Reshaping a minibinder against the loops of a Nudix hydrolase domain

The surface covered by the binder consisted mostly of loops, in which aromatic and proline side chains lay among charged residues and exposed backbone groups. It belonged to a Nudix hydrolase domain-containing protein, and the binder was a helical minibinder of 78 residues. Every structure and binding outcome described here was computed, and none was measured.

Target sequence: MFYEHKPMPAIQNIKVAVDAVVFGYEAKKISVLLIKRGVAPFKDSWALPGGLVMDDESLEDAVKRELKEETGVKFDYLEQLYSFGKLGRDPRNRVVSITYFGLVRPNHFTIKADTDANDVQWFSLDKLPELAFDHHTILSMAKDRLKAKLQYQPIGFDLLNKEFPFSDLENLYTTILEHKIDRRNFRKKILSFEIVEETDKIHQQGSGRPAKLFKFNKKKYDQLVQEGFHFEIKIV

Starting binder sequence: DSEREEFERVAREGLKLIKAGNAEAFFQLIKTLAEQGRPELGRAVLRYLAQNYPDEAYAVFSTYSAYEEIVDLLYKDR

Predicted starting complex, target first:
């Protein structure tokens, strides 16, 4: 019983899924979290974490549940990205995916062969494996979105430790935007926003000079936005 | 009724091909259906096998790039 009446009006039998592009940043490298599929279709291919939305959960609850169940990773930022509904993108069903991108701070970001040595892994964006489904397209869009939003929203602070040497912020922007920056001008501009606070703490890098640690003041940022402040960092 | 019998015949042939691991022949079967003006039958057979015989279909659905080519053919009228 797999052939329906051809003249029937289109009846929605559409499954809703969520998928997440989860970014982490460490050691001047941005990485994405992938899972290895254990079932067909595309068994043994790498894929974005995700799955079907259940009847009793919101979209955001679904993506949080799938991330927890499949990866165990705790994220610090989550934003809806786009919907992907190309016909045939799933060979089994008519599936629309509501996609998200997420950010993970380094202290929640562990690069290890965790539960199953090959089932969940961080991959550098410059060394991605072949992906299941249309997940390469989703990931490409998420990368572009992160790059664009970094310039006018302070989401980059969710890729750093809560306390960070200023050079880590500079390196993050250089890495994600793939652009040299004038570090002195960048530092001056960030400090002029008054949303970053110097702490009394110092971080000693191995052979490098001790560096003061800074932190993002989200409450101050939110207050300034209510008063008309616009965060903007343009690289050229 | 004859449409049901045709579906079952094509699905049985498709199943034989995926159990043999003959991805090329299976994709040719689906392509032939689309070229004969019957993309809906191709879509139905593909979906049935993907849903009901996922382990046997493993070789057929091994990479997205191979699958995407067939999808484009099956759905070009949409």
């Amino acid at each position: 019983m797999f052939y329906e009446h051809k003249p029937m009006p289109a009846i929605q039998n559409i499954k809703v899924a969520v998928d997440a592009v989860v970014f982490g940043y460490e050691a001047k490298k941005i990485s994405v979290l992938l899972i290895k599929r254990g079932v067909a279709p595309f068994k043994d291919s790498w894929a974005l974490p995700g799955g079907l939305v259940m009847d009793d959960e919101s979209l955001e609850d679904a993506v949080k549940r799938e991330l927890k169940e499949e990866t165990g990773v705790k994220f610090d930022y989550l934003e809806q990205l786009y919907s992907f509904g190309k016909l045939g993108r799933d060979p089994r069903n008519r599936v629309v995916s509501i996609t998200y991108f997420g950010l993970v701070r380094p202290n929640h970001f562990t690069i290890k062969a965790d539960t199953d040595a090959n089932d969940v892994q961080w991959f550098s964006l410059d060394k991605l494996p072949e992906l299941a489904f249309d997940h390469h397209t989703i990931l490409s869009m998420a990368k572009d979105r992160l790059k664009a939003k970094l310039q006018y929203q302070p989401i980059g602070f969710d890729l750093l430790n809560k306390e960070f040497p200023f050079s880590d912020l500079e390196n993050l922007y250089t890495t994600i935007l793939e652009h040299k920056i004038d570090r002195r001008n960048f530092r001056k501009k960030i400090l002029s926003f008054e949303i970053v606070e110097e702490t009394d703490k110092i971080h000693q890098q191995g052979s490098g000079r001790p560096a003061k640690l800074f932190k993002f003041n989200k409450k101050k940022y939110d207050q300034l936005v209510q008063e008309g402040f616009h965060f903007e960092i343009k690289i050229v | 009724d004859s449409e049901r019998e045709e579906f079952e015949r094509v699905a049985r042939e498709g199943l034989k091909l995926i159990k043999a691991g003959n991805a090329e022949a299976f994709f040719q079967l689906i392509k032939t259906l689309a070229e004969q003006g019957r993309p809906e039958l191709g879509r139905a057979v593909l979906r049935y096998l993907a849903q009901n015989y996922p382990d046997e279909a493993y070789a057929v659905f091994s990479t997205y790039s191979a699958y995407e080519e067939i999808v484009d053919l099956l759905y070009k009228d949409r």

At the outset, the binder's third helix lay against target P91, R92 and N93, its fourth helix and the following loop met the stretch around target F42, and its fifth helix and tail reached target F133, G88 and L87. Each design was made from the best sequence so far, called the baseline, and compared with it. Changes always refer to binder residues.

The first design was Q51Y/Y67T. Q51 had hydrogen-bonded to target N93 and the R92 backbone, while Y67 had rested on target F42, G88 and P91 and bonded to the G88 backbone. Should both changes be made, the prediction ran, recognition of the target would deteriorate. No reliable binding arrangement emerged. Lost hydrogen bonds or lost ring packing could have been responsible, but the two changes could not be separated.

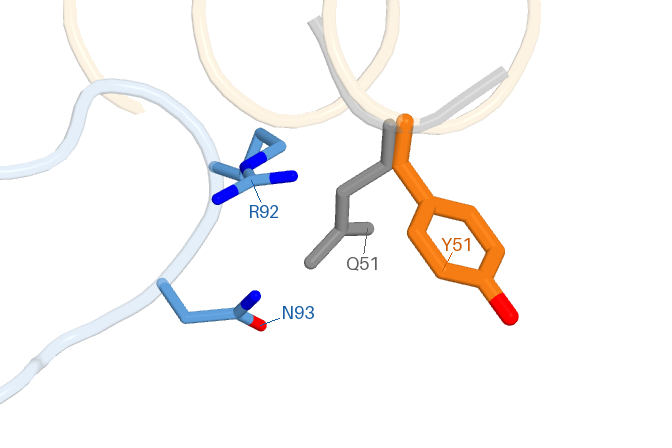
Q51Y overlaid on the baseline pose near target R92 and N93, with the old side chain gray, the new one orange and target residues blue. Dashes in these pictures mark polar contacts in a single prediction; some don't hold up in repeat predictions, and the text doesn't count them.

In R47D/Y48Q, the arginine had lain against target R92 and N93, and the tyrosine had grazed target F2. As a variant of the baseline, this was a weaker predicted binder. Its position on the target was uncertain, so contacts offered no explanation.

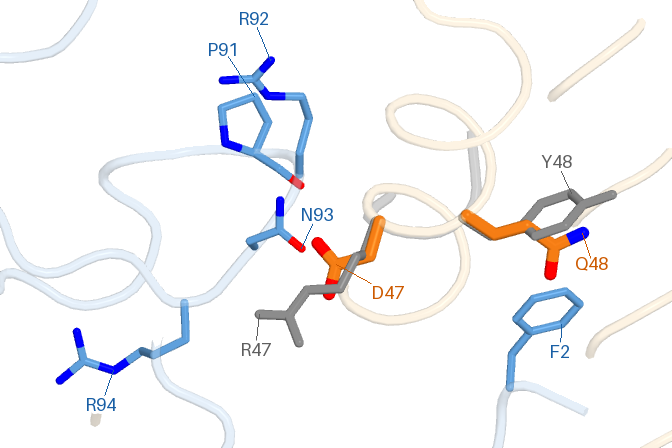
R47D/Y48Q overlaid on the baseline pose near target F2, R92 and N93.

R78Q altered the last residue of the binder, which had leaned on target L87. Computed binding was essentially unaltered. Glutamine kept the contact, suggesting that it did not depend on a positive charge.

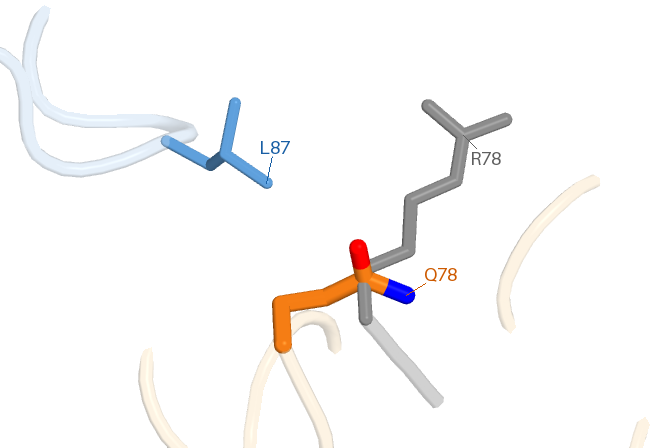
R78Q beside target L87.

T63Y/R78Y replaced residues that had touched target E130 and L87, respectively. It was flagged as probably indistinguishable from the baseline. Y78 still met target L87, and Y63 only brushed target F42 and E130, so the larger rings apparently added little useful packing.

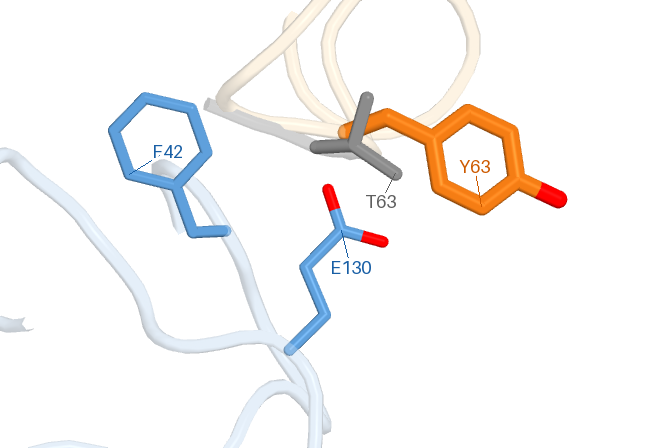
T63Y near target F42 and E130.

F61I changed a loop residue that had sat against target P41 and P91 and shared a backbone hydrogen bond with target F42. Once it was in the sequence, predicted affinity was about the same. I61 hardly reached target F42, but binder Y58 left target K43 and D44 for A40, P41 and P91, perhaps compensating for the missing ring.

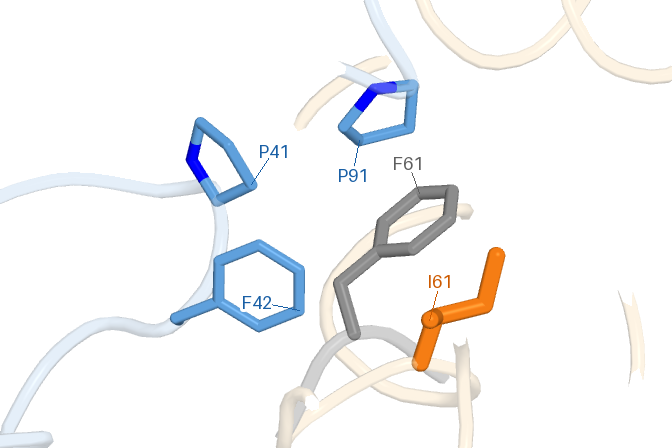
F61I near target P41, F42 and P91.

Y67R, still on the starting sequence, exchanged the ring that had covered target F42, G88 and P91 for a long cationic side chain. With this change, recognition was expected to deteriorate. The binder could not be placed with confidence. Arginine can donate hydrogen bonds, but presumably could not reproduce the fit of tyrosine against phenylalanine and proline.

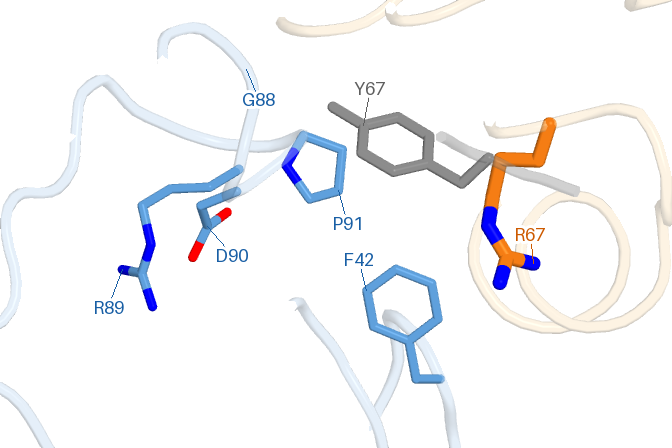
Y67R overlaid on the baseline pose near target F42, G88 and P91.

Y67K replaced the same tyrosine, with its hydrogen bond to the target G88 backbone, by lysine. This variant was modelled as a weaker binder than the baseline, and no dependable complex was obtained. A flexible chain ending in a charge was probably ill suited to this largely nonpolar patch.

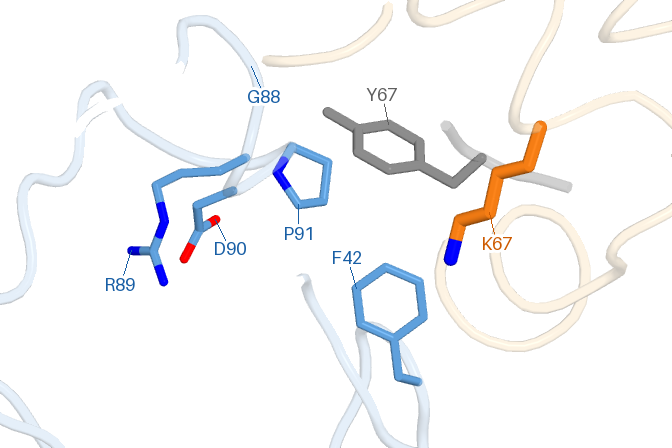
Y67K overlaid on the baseline pose near target F42, G88 and P91.

Y67M put an uncharged, hydrophobic side chain where the ring had met target F42, G88 and P91. The computation gave weaker binding, again without a settled pose. Charge alone therefore seemed unable to explain the series: the site probably favored the flat ring of tyrosine, its hydrogen bond, or both.

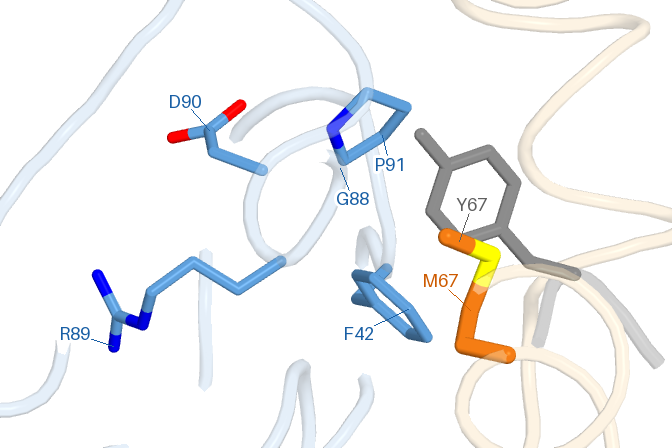
Y67M near target F42, G88 and P91.

R4Q lay in the first helix, where arginine had made no lasting contact with the target. It registered as probably no different from the baseline. Q4 touched target Y3 and hydrogen-bonded to its backbone, but such a peripheral bond may do little more than replace one to water.

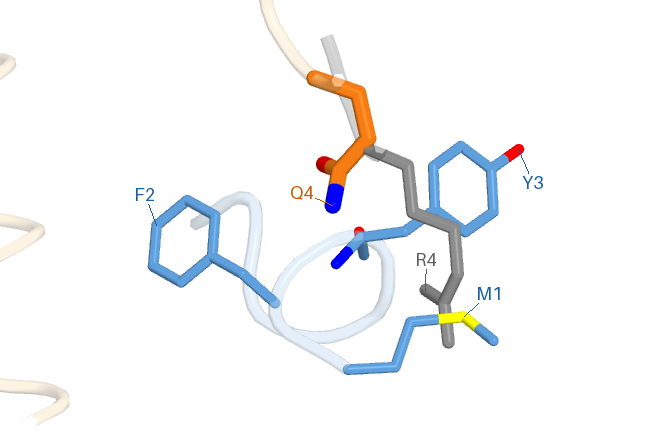
R4Q near target M1, F2 and Y3.

F7Y/A44T changed residues in the first and third helices, neither in steady contact with the target. With both in place, expected affinity was about unchanged. The new side chains also stayed off the target. Binder Y58 traded target K43 and D44 for P41, and binder S62 lost its bond to target S45, apparently at little net cost.

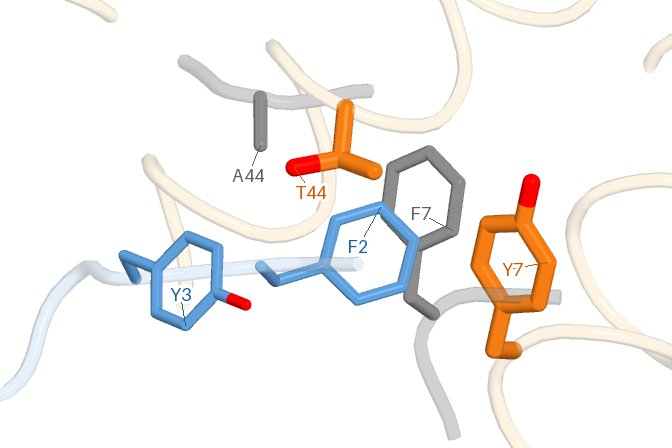
F7Y/A44T with target F2 and Y3.

R47Q/Y64W replaced the arginine lying on target R92 and N93 and the tyrosine lying on target F42, F133 and D134. Should the pair be introduced, recognition was predicted to improve greatly, and this design became the baseline. W64 kept the tyrosine's partners, added target R89, A132 and H136, and hydrogen-bonded to the target F133 backbone. Q47 had no steady contact. The pose shifted, bringing binder Y58 onto target A40, P41 and P91 while binder A50 withdrew. The larger indole plausibly filled the site better, although the gain could be assigned only to the pair.

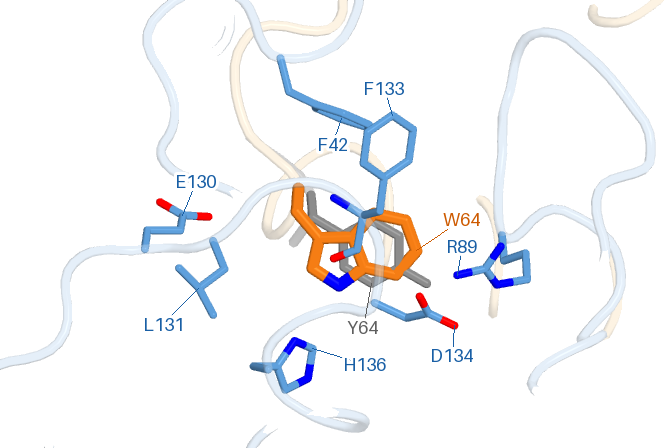
Y64W among target F42, R89, F133, D134 and H136.

On this baseline, F61I/S62A changed a phenylalanine that had contacted target P41, F42 and P91 and a serine whose backbone had bonded to target S45. The variant was predicted to be about as effective a binder. Both new residues only skimmed the target, which suggested that the original loop contacts were dispensable.

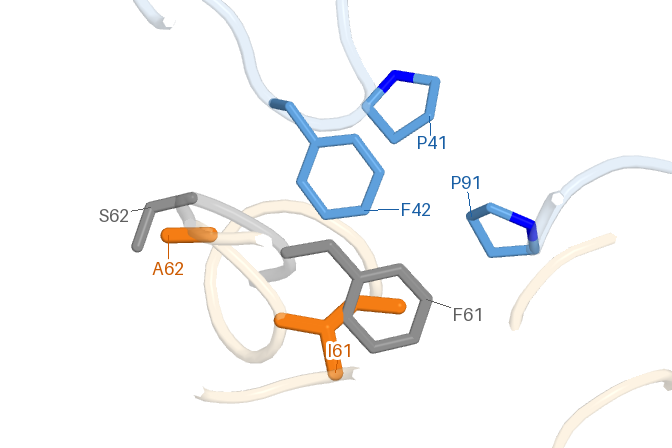
F61I/S62A near target P41, F42 and P91.

W64T substituted threonine for the indole that had spanned target F42, R89 and the region around F133. Computed binding was far weaker, and no trustworthy pose remained. Threonine was probably too short to bridge these loops or reach the target F133 backbone.

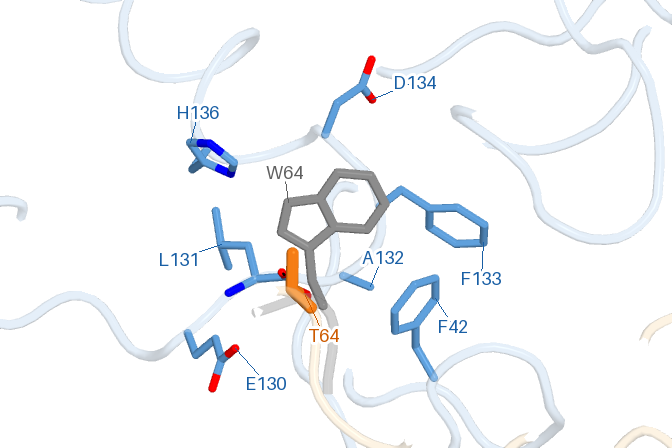
W64T near target F42, F133, D134 and H136.

Y75M changed a tail residue that had rested on target L87 and G88. It was flagged as probably far looser than the baseline. The binder's placement became uncertain. Glycine leaves its backbone open to a flat ring, and flexible methionine may have covered that surface poorly.

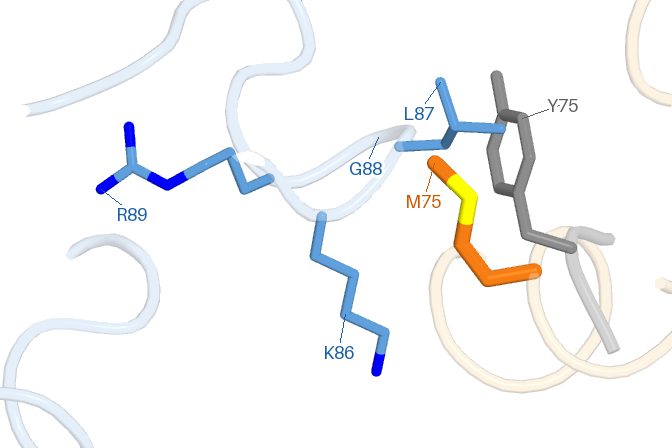
Y75M overlaid on the baseline pose near target L87 and G88.

I30M lay in the second helix, where isoleucine had no persistent target contact. Once it was made, modelled affinity stayed about level. M30 also remained off the target. Elsewhere, binder Q47 and Q51 gained bonds to the target R92 backbone while binder F61 lost its bond to target F42, shifts that may have offset one another.

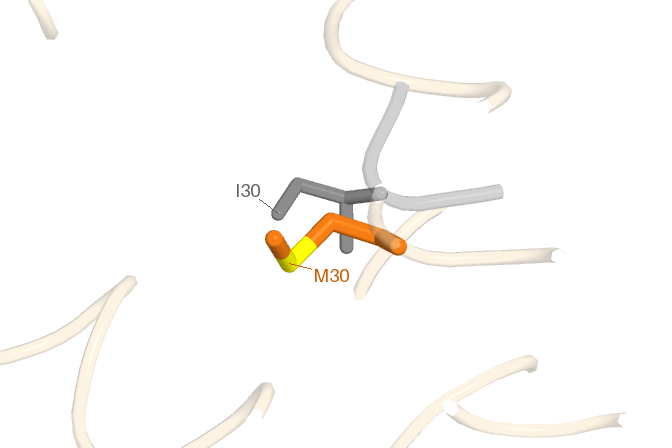
I30M, with no target residue close enough to be drawn.

In Y58T/Y67I, Y58 had touched target A40, P41, P91 and R92, and Y67 had touched target F42 and P91 while bonding to the G88 backbone. Were both replaced, recognition was expected to deteriorate sharply. T58 made no steady contact, I67 retained only target F42, and binder W64 lost target D134. The result agreed with the earlier changes at position 67, though the share owed to position 58 was unknown.

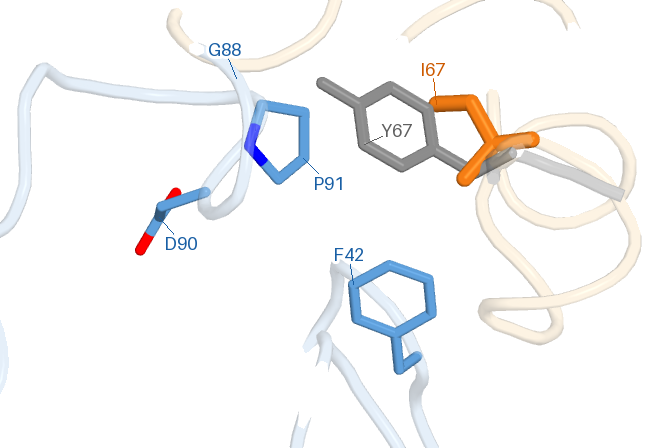
Y67I near target F42, G88 and P91.

W64Y/E68Q restored tyrosine where tryptophan had engaged target F42, R89 and F133, and neutralized a glutamate with no stable target contact. As a variant of the baseline, it was a far weaker predicted binder. No convincing complex formed in the model. Loss of the indole was the likelier cause, given W64T, but an effect of E68Q could not be excluded.

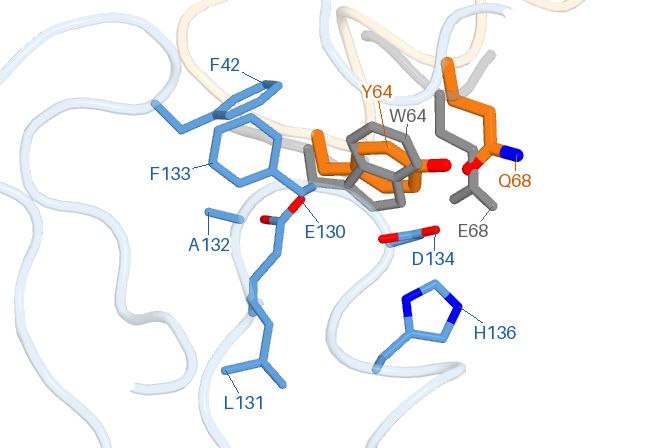
W64Y/E68Q near target F42, F133, D134 and H136.

Y58D placed a short acidic side chain where tyrosine had contacted target A40, P41, P91 and R92 and bonded to the R92 backbone. Computed binding was far tighter, and the change was carried forward. D58 nestled against target A40, P41 and F42 and hydrogen-bonded to the backbone of F42 and K43. The pose shifted, with binder Q47 gaining target R92 and binder A50 regaining target P91, while binder F61 lost its backbone bond and binder D72 its salt bridge to target K86. A carboxylate readily accepts hydrogen bonds from exposed backbone amides, which probably anchored this loop better than the ring had.

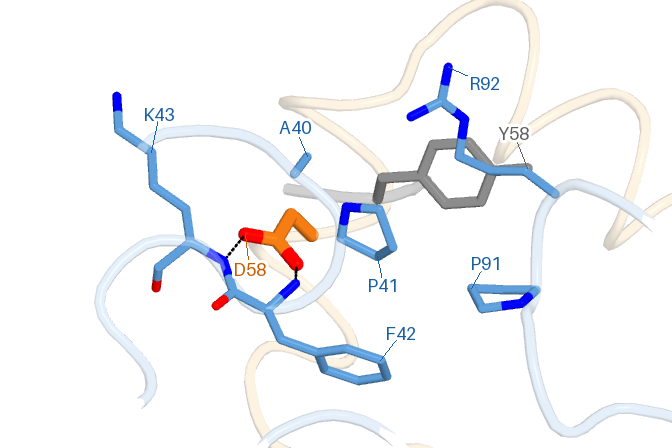
Y58D among target A40, P41, F42, K43, P91 and R92.

The best design overall was thus R47Q/Y58D/Y64W, which had a confidently modelled interface and was predicted to bind far better than the starting binder.

Final binder sequence: DSEREEFERVAREGLKLIKAGNAEAFFQLIKTLAEQGRPELGRAVLQYLAQNYPDEADAVFSTWSAYEEIVDLLYKDR

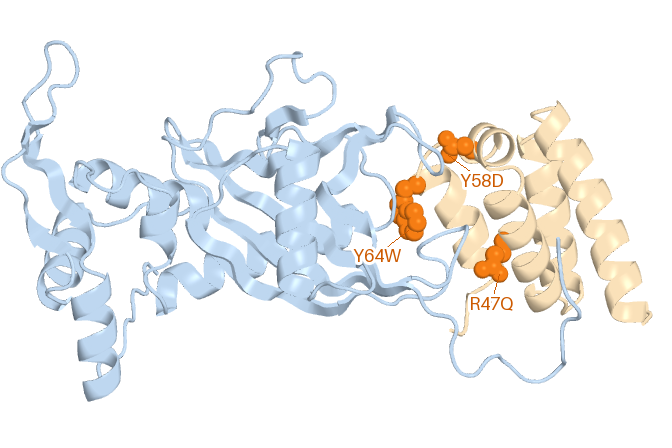
The final complex, with the target pale blue, the binder pale orange and the side chains changed by R47Q/Y58D/Y64W as orange spheres.

Taken together, the predictions favored aromatic side chains laid across the target's loops, combined with hydrogen bonds to its exposed backbone. They preferred tryptophan at binder position 64, between target F42, R89 and F133; tyrosine at 67, against target F42, G88 and P91; and tyrosine at 75, over target L87 and G88. At position 58 they preferred aspartate, facing the backbone of target F42 and K43. Binder Q47 and Q51 bonded to the target R92 backbone in the final model, although neither position was changed alone.

The predictions disfavored charged side chains or methionine at 67, threonine at 64 and methionine at 75. They tolerated the changes tried at binder positions 61 to 63 and 78, and at the outlying positions 4, 7, 30 and 44, but gave no reason to expect tighter binding from them.